# Working through a minibinder against ribosome-binding factor A

The target is ribosome-binding factor A from an unclassified Candidatus Omnitrophota bacterium, possibly just one domain of it: MGGTRPERVANEMREYISAIIREDLKDPRIGFVTITRIEVTPDIRNAKVFFSVLGNKEEKAQTTEGLNSATGFIRKMLGVKMRIKFIPELMFKLDESAEYSLHLSQIFDKIKKEKEKDR

The starting binder has 74 residues in three helices: SLEEKIEKFYDEFSELLAEEGESLSDRELYKLAWYFEEDFVKTYIPEEELTEFFRAAAQIMSYLLKEFMEERAQ

The site spans a target strand carrying Thr34, Thr36 and Arg37, with Phe32 in the preceding loop. Target helices contribute a charged patch (Arg14, Glu15, Arg22, Glu23) and a hydrophobic stripe (Leu104, Ile107, Phe108, Ile111) edged with lysines.

All structures and binding outcomes here are computed, with no experiment behind them. Each candidate is built on the current lead, initially the starting binder, and compared with it.

## 1. Trp34→Gln + Arg55→Tyr

As far as binding goes, Trp34→Gln + Arg55→Tyr is predicted to be detrimental. In the lead, Trp34 lies against target Arg22 and Phe32 and hydrogen-bonds to the Val33 backbone, while binder Arg55 forms a salt bridge with target Asp95. The candidate cannot be placed reliably on the target, and neither replacement can be blamed alone.

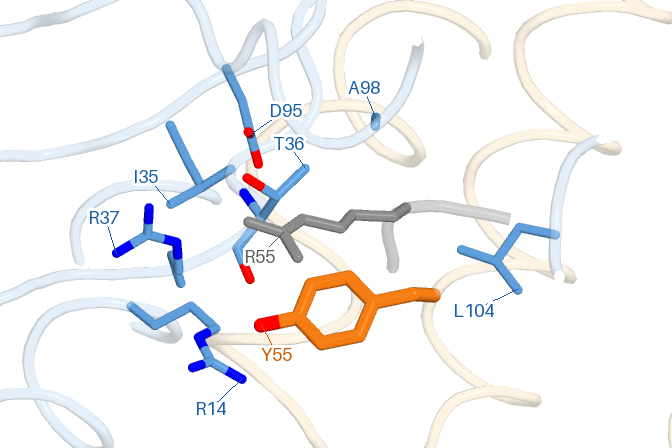
Arg55→Tyr is overlaid on the lead's pose near target Thr36, Arg37 and Asp95, with the old side chain gray, the new one orange and target residues blue. The close-ups each come from a single predicted structure, whose polar contacts are dashed; the text follows the consensus of the predictions, so the two can differ.

## 2. Ile6→Phe + Phe54→Leu + Met61→Leu

Should Ile6→Phe + Phe54→Leu + Met61→Leu be made, recognition is expected to continue unaltered. Each position stays hydrophobic and keeps its target partners: Ile107 for position 6, Arg14 and Thr36 for 54, and Phe32 for 61. Nearby packing shows both gains and losses, and the lead stays.

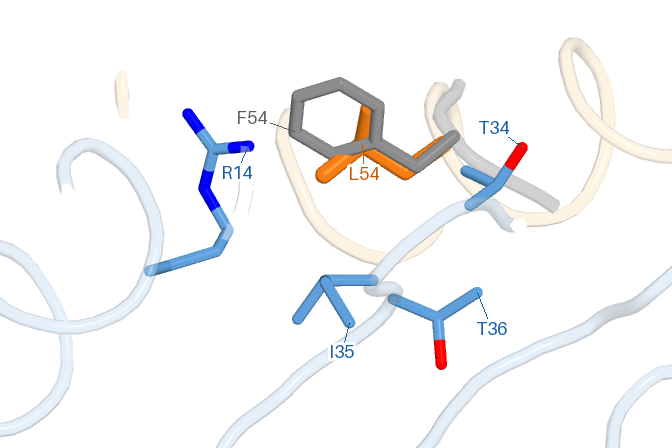
Phe54→Leu is shown beside target Arg14, Thr34 and Thr36.

## 3. Asp11→Gln + Tyr63→Ala

When Asp11→Gln + Tyr63→Ala is applied, predicted binding persists about unchanged. Gln11 gives up a salt bridge to target Lys115, and Ala63 no longer reaches target Phe108 and Lys112. These contacts appear dispensable here, but removing them gains nothing, so the pair is not kept.

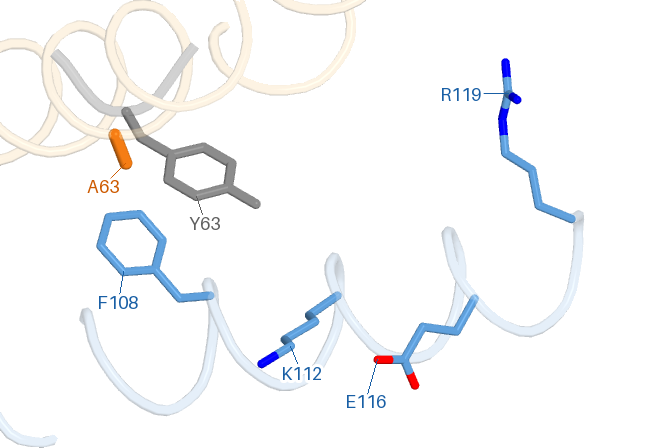
Tyr63→Ala is shown with target Phe108 and Lys112.

## 4. Glu7→Ser + Tyr30→Arg + Glu52→Arg

The Glu7→Ser + Tyr30→Arg + Glu52→Arg variant is one to drop, predicted to bind far worse. The original residues rest against target Ile111, Phe32 and Leu104, respectively. Putting arginines beside hydrophobic side chains may be costly, but there is no trustworthy model of the new complex to check that against.

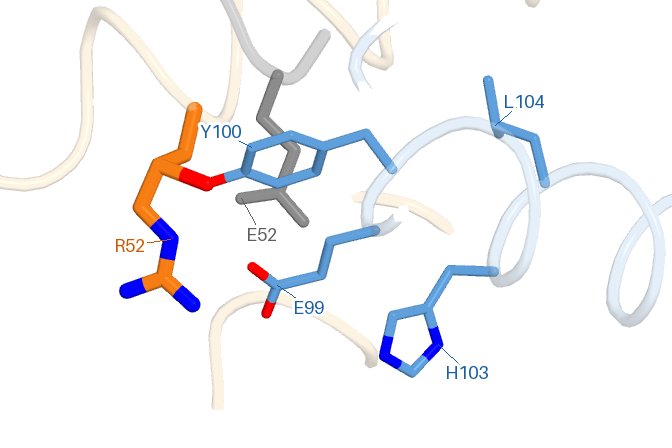
Glu52→Arg is shown near target Tyr100, His103 and Leu104.

## 5. Ala58→Asn

For predicted binding, Ala58→Asn is detrimental. The binder's alanine sits against target Thr34, and with asparagine there the docking becomes uncertain. A larger, polar side chain seems hard to accommodate in this particular sequence, and the lead keeps alanine.

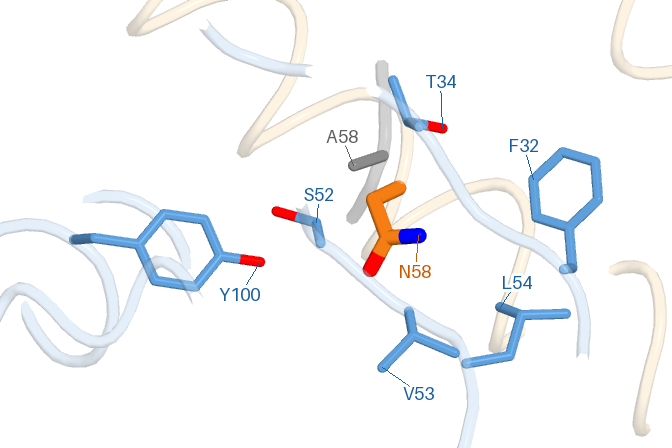
Ala58→Asn is shown among target Phe32, Thr34 and Ser52.

## 6. Gln59→Ile

Make Gln59→Ile, and modelled recognition stays about level. A hydrogen bond to the backbone of target Ala98 gives way to hydrophobic contact with target Leu104 and Phe108, while binder Glu52 loses touch with that leucine. The trade may simply balance out, and it is not carried forward.

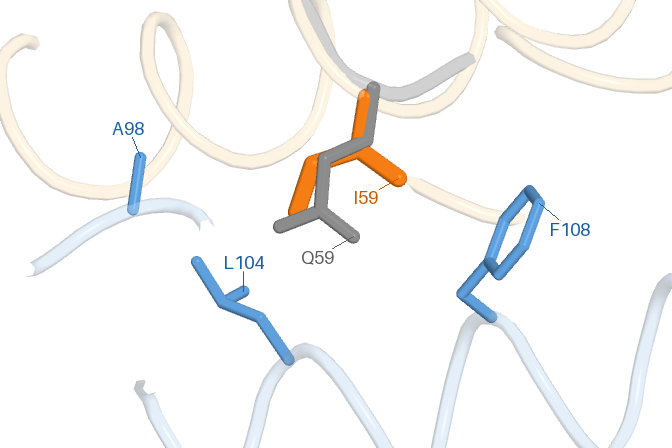
Gln59→Ile is shown with target Ala98, Leu104 and Phe108.

## 7. Trp34→Arg + Phe54→Ser + Tyr63→Phe

When Trp34→Arg + Phe54→Ser + Tyr63→Phe is applied, contact with the target is predicted to weaken. Binder Arg34 could repel target Arg22, and Ser54 probably cannot cover target Arg14 and Thr36 as phenylalanine does. Position 63 loses only a hydroxyl. With no dependable bound structure, the cause remains a guess, and the lead stands.

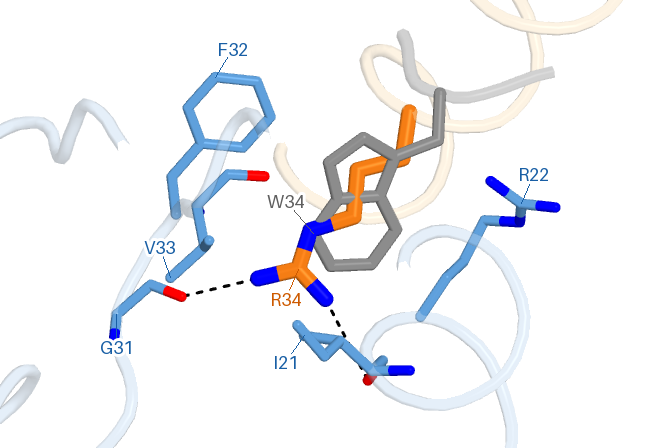
Trp34→Arg is shown near target Arg22, Phe32 and Val33.

## 8. Glu71→Lys

The Glu71→Lys variant brings no gain and no loss in computed binding. Binder Glu71 only grazes target Arg119, and lysine puts a like charge nearby. Charge seems to matter little at this fringe of the interface, and the lead is unchanged.

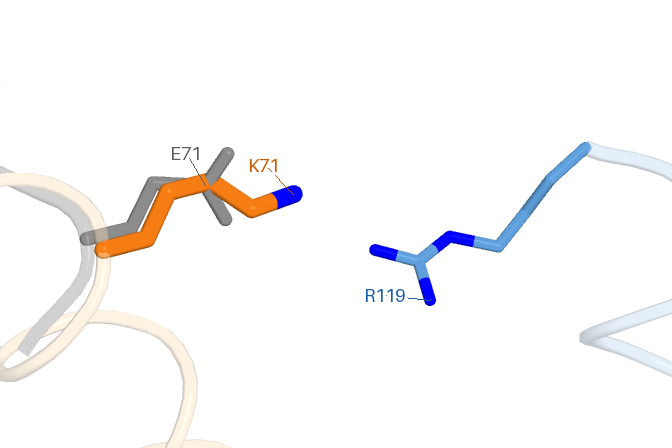
Glu71→Lys is shown beside target Arg119.

## 9. Trp34→Ser + Glu71→Lys

As far as binding goes, Trp34→Ser + Glu71→Lys is predicted to be beneficial, and it becomes the current lead. Ser34 gives up tryptophan's contacts with target Phe32 and Val33, but stays against target Arg22 and now hydrogen-bonds to it. Binder Lys71 has no lasting contact.

Since Glu71→Lys alone is neutral, serine is the likely source of the gain. Its small hydroxyl may suit the target's arginine better than a bulky ring does, so a residue with extensive contacts can still be worth replacing.

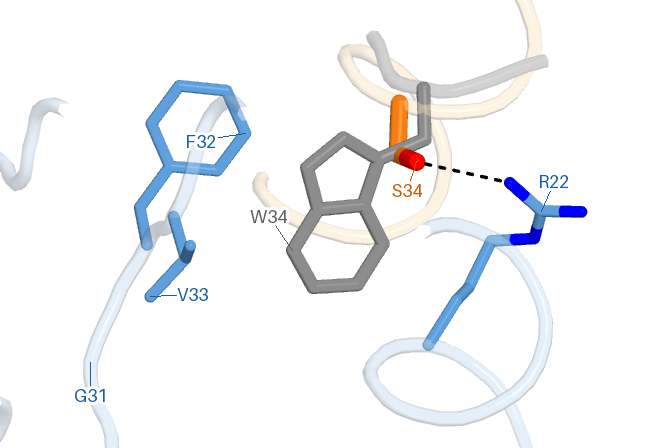
Trp34→Ser is shown with target Arg22, Phe32 and Val33.

## 10. Ala56→Gly + Gln59→Ile

Should Ala56→Gly + Gln59→Ile be made, recognition is expected to improve, and both join the lead. Going in, binder Ala56 touches target Leu104 and binder Gln59 touches target Phe108. Afterward, Ile59 covers both target residues, while Gly56 only brushes the leucine.

A branched hydrocarbon is a natural match for this stripe. Still, Ile59 alone is neutral in candidate 6, so the gain may depend on Gly56 or on the replacements adopted since.

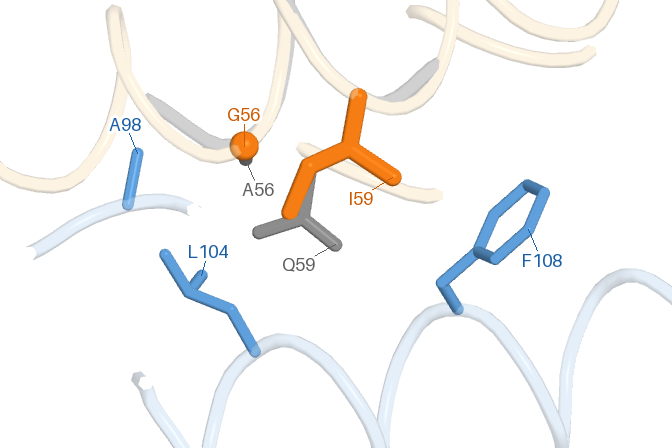
Gln59→Ile and Ala56→Gly are shown by target Ala98, Leu104 and Phe108.

## 11. Tyr10→Arg + Lys31→Asp + Phe54→Leu

With Tyr10→Arg + Lys31→Asp + Phe54→Leu applied, predicted binding weakens sharply, and the set is discarded. No reliable complex emerges, but the lead suggests possible causes. Binder Tyr10 lies against target Phe108, Ile111 and Lys115, an unwelcoming place for arginine. Binder Lys31 pairs with target Glu23, which aspartate would repel. Leucine at binder position 54 is less suspect, being tolerated in candidate 2.

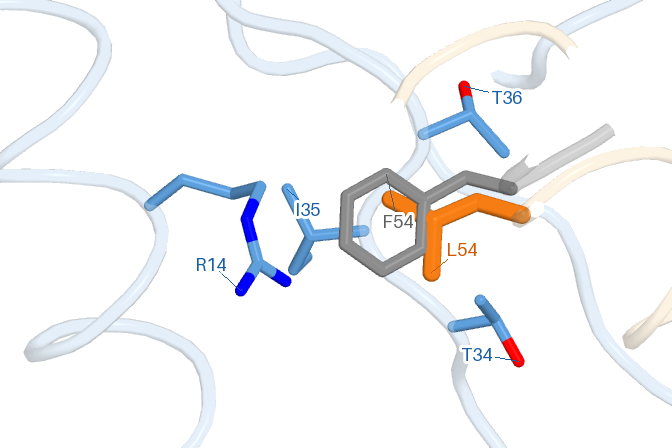
Phe54→Leu is shown near target Arg14, Thr34 and Thr36.

## 12. Ala58→Asn

The Ala58→Asn variant of the current lead is a drop, with worse predicted binding. This time the model places Asn58, which hydrogen-bonds to target Thr34 and touches target Ser52. Binder Thr51 and Ser62 gain contacts too, so the contacts do not explain the decline.

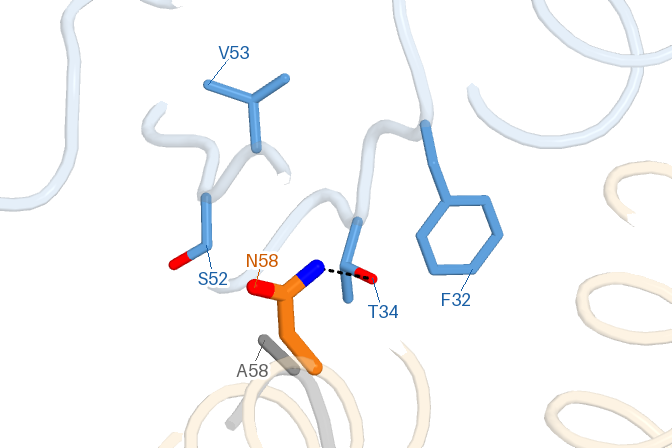
Ala58→Asn is shown with target Phe32, Thr34 and Ser52.

## 13. Phe54→Leu

In terms of modelled binding, Phe54→Leu alone is beneficial, and it enters the lead. Leucine keeps the contacts with target Arg14, Thr34 and Thr36, while its surroundings change. Binder Glu38 switches its salt bridge from target Arg22 to Arg14, binder Leu50 meets that same Arg14, and binder Thr51 hydrogen-bonds to the backbone of target Thr36.

The smaller side chain may let its neighbors settle more closely. Neither candidate 2 nor candidate 11 reveals this benefit, which shows the risk of judging a replacement from a bundle.

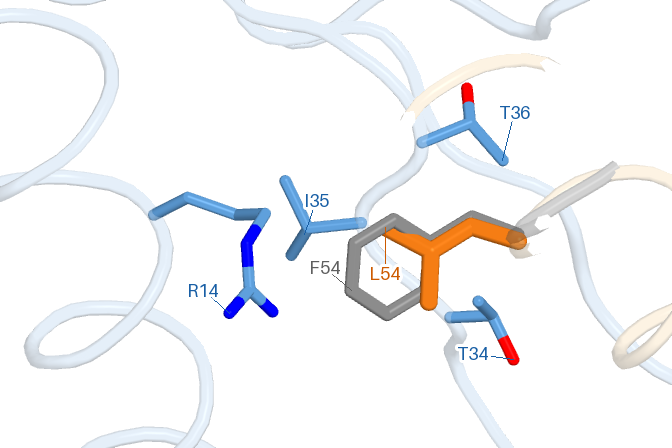
Phe54→Leu is shown against target Arg14, Thr34 and Thr36.

## 14. Ile6→Phe + Tyr35→Arg + Ala58→Asn

Make Ile6→Phe + Tyr35→Arg + Ala58→Asn, and predicted recognition improves, giving a new lead. Phe6 reaches target Leu104 as well as Ile107. Arg35 turns a hydrogen bond with target Glu23 into a salt bridge, although it sits near the like charge of target Arg22.

Asn58 hydrogen-bonds to target Thr34 and now also to the backbones of target Phe32 and Ser52. An amide needs partners to repay the cost of shedding water, so these extra bonds could explain why it is accepted here after two setbacks alone. No replacement of the three can take the credit individually.

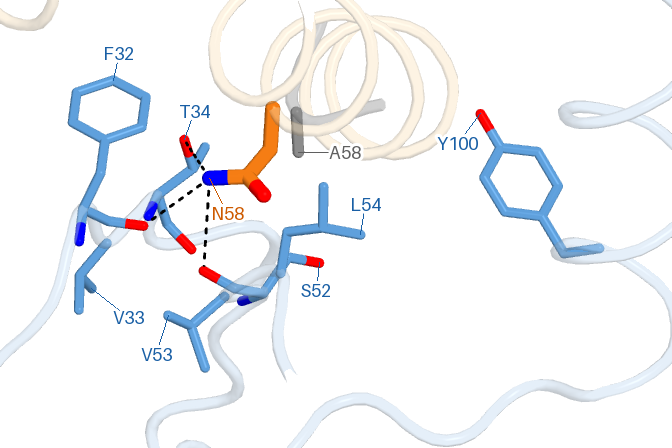
Ala58→Asn is shown amid target Phe32, Thr34, Ser52 and Leu54.

## 15. Leu32→Met + Leu50→Glu

When Leu32→Met + Leu50→Glu is applied, binding is expected to hold steady, so the lead stays. Binder position 32 has no stable target contact either way. Glu50 only skims target Arg14, where leucine rests against it, and no salt bridge appears despite the opposite charges. Binder Tyr10 also slips off target Phe108 without evident cost.

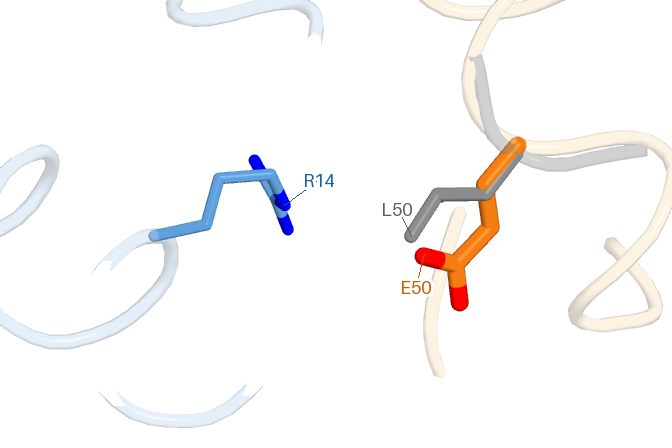
Leu50→Glu is shown beside target Arg14.

## 16. Ser23→Gly + Ile60→Val

The Ser23→Gly + Ile60→Val variant shows neither gain nor loss in predicted binding and is not adopted. Binder position 23 is in a loop that does not engage the target, and the shorter Val60 still reaches target Phe108.

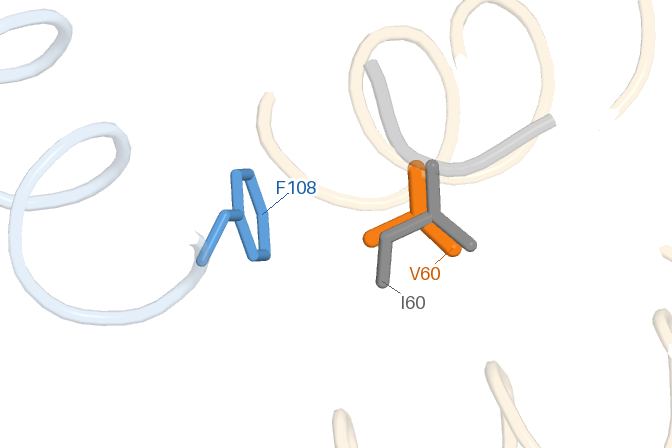
Ile60→Val is shown next to target Phe108.

## 17. Asp26→Glu + Leu50→Glu

As far as computed binding goes, Asp26→Glu + Leu50→Glu is neutral, leaving the lead in place. Neither acid at binder position 26 holds a target contact, and Glu50 again hardly meets target Arg14. Together with candidate 15, this suggests that the packing of binder Leu50 contributes little.

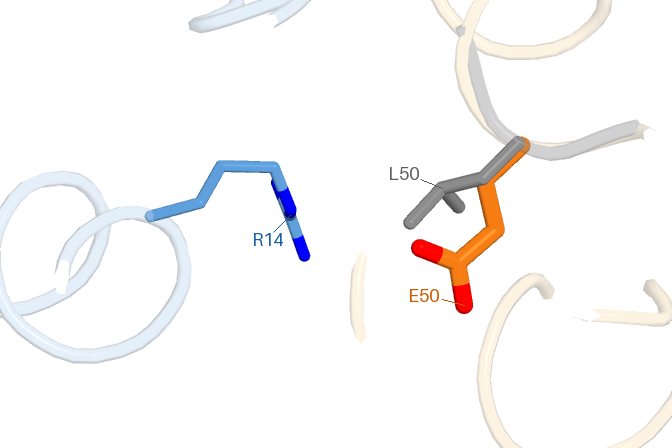
Leu50→Glu is shown with target Arg14.

## 18. Ile60→Val

Should Ile60→Val be made alone, recognition is predicted to continue much as before. As in candidate 16, contact with target Phe108 survives, while binder Glu7 stops resting against target Lys115. Either branched side chain seems adequate, and isoleucine stays.

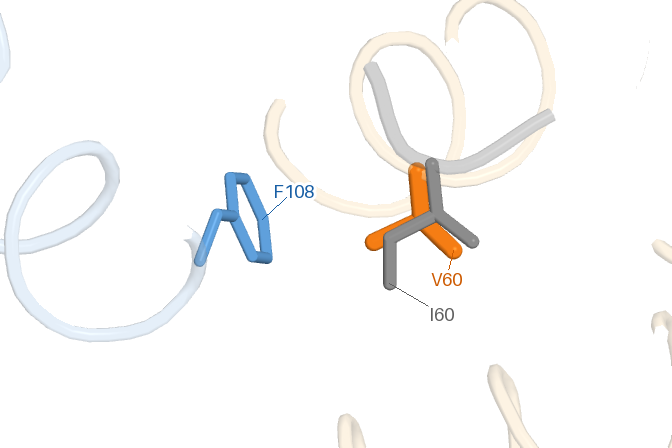
Ile60→Val is shown against target Phe108.

## The final design

The best design overall is candidate 14: SLEEKFEKFYDEFSELLAEEGESLSDRELYKLASRFEEDFVKTYIPEEELTEFLRGANIIMSYLLKEFMEKRAQ

It carries Ile6→Phe + Trp34→Ser + Tyr35→Arg + Phe54→Leu + Ala56→Gly + Ala58→Asn + Gln59→Ile + Glu71→Lys. Its predicted binding is far better than the starting binder's, and its interface is modelled with confidence.

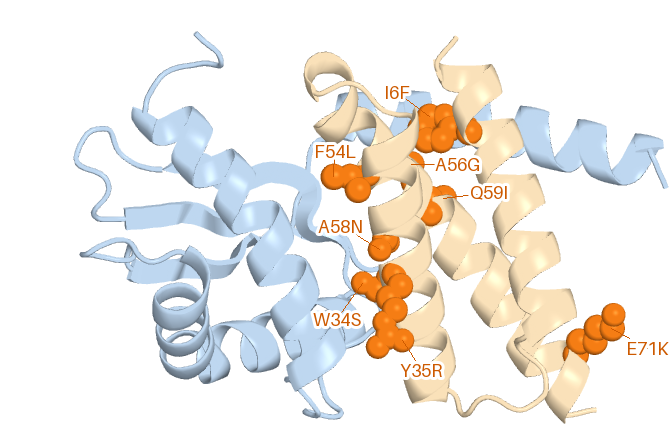
The final complex has the target in pale blue and the binder in pale orange, with side chains that differ from the start as orange spheres.

## What this target wants

Along the target's Leu104, Ile107, Phe108 and Ile111 stripe, the predictions favor hydrophobic cover, supplied by binder Phe6, Tyr10, Ile59 and either isoleucine or valine at 60. Ile59 is best supported alongside Gly56. Target Phe32 gets similar cover from binder Tyr30, Ala33, Met61 and Leu65.

The clearest predicted gains come from smaller side chains: leucine at binder position 54, against target Arg14, Thr34 and Thr36, and serine at binder position 34, hydrogen-bonding to target Arg22. Binder position 58 takes alanine, with asparagine appearing in a better design only where it also bonds to the target backbone. The favored design also offers positive side chains at binder positions 31 and 35 to target Glu23.

The predictions disfavor sets that replace binder Tyr10 or Tyr30 with arginine, reverse the charge at 31, put arginine at 34 with serine at 54, or put glutamine at 34 with tyrosine at 55. Each warning rests on combined replacements. Binder positions 11, 23, 26, 32, 50, 63 and 71 tolerate the changes tried, with no clear gain of their own.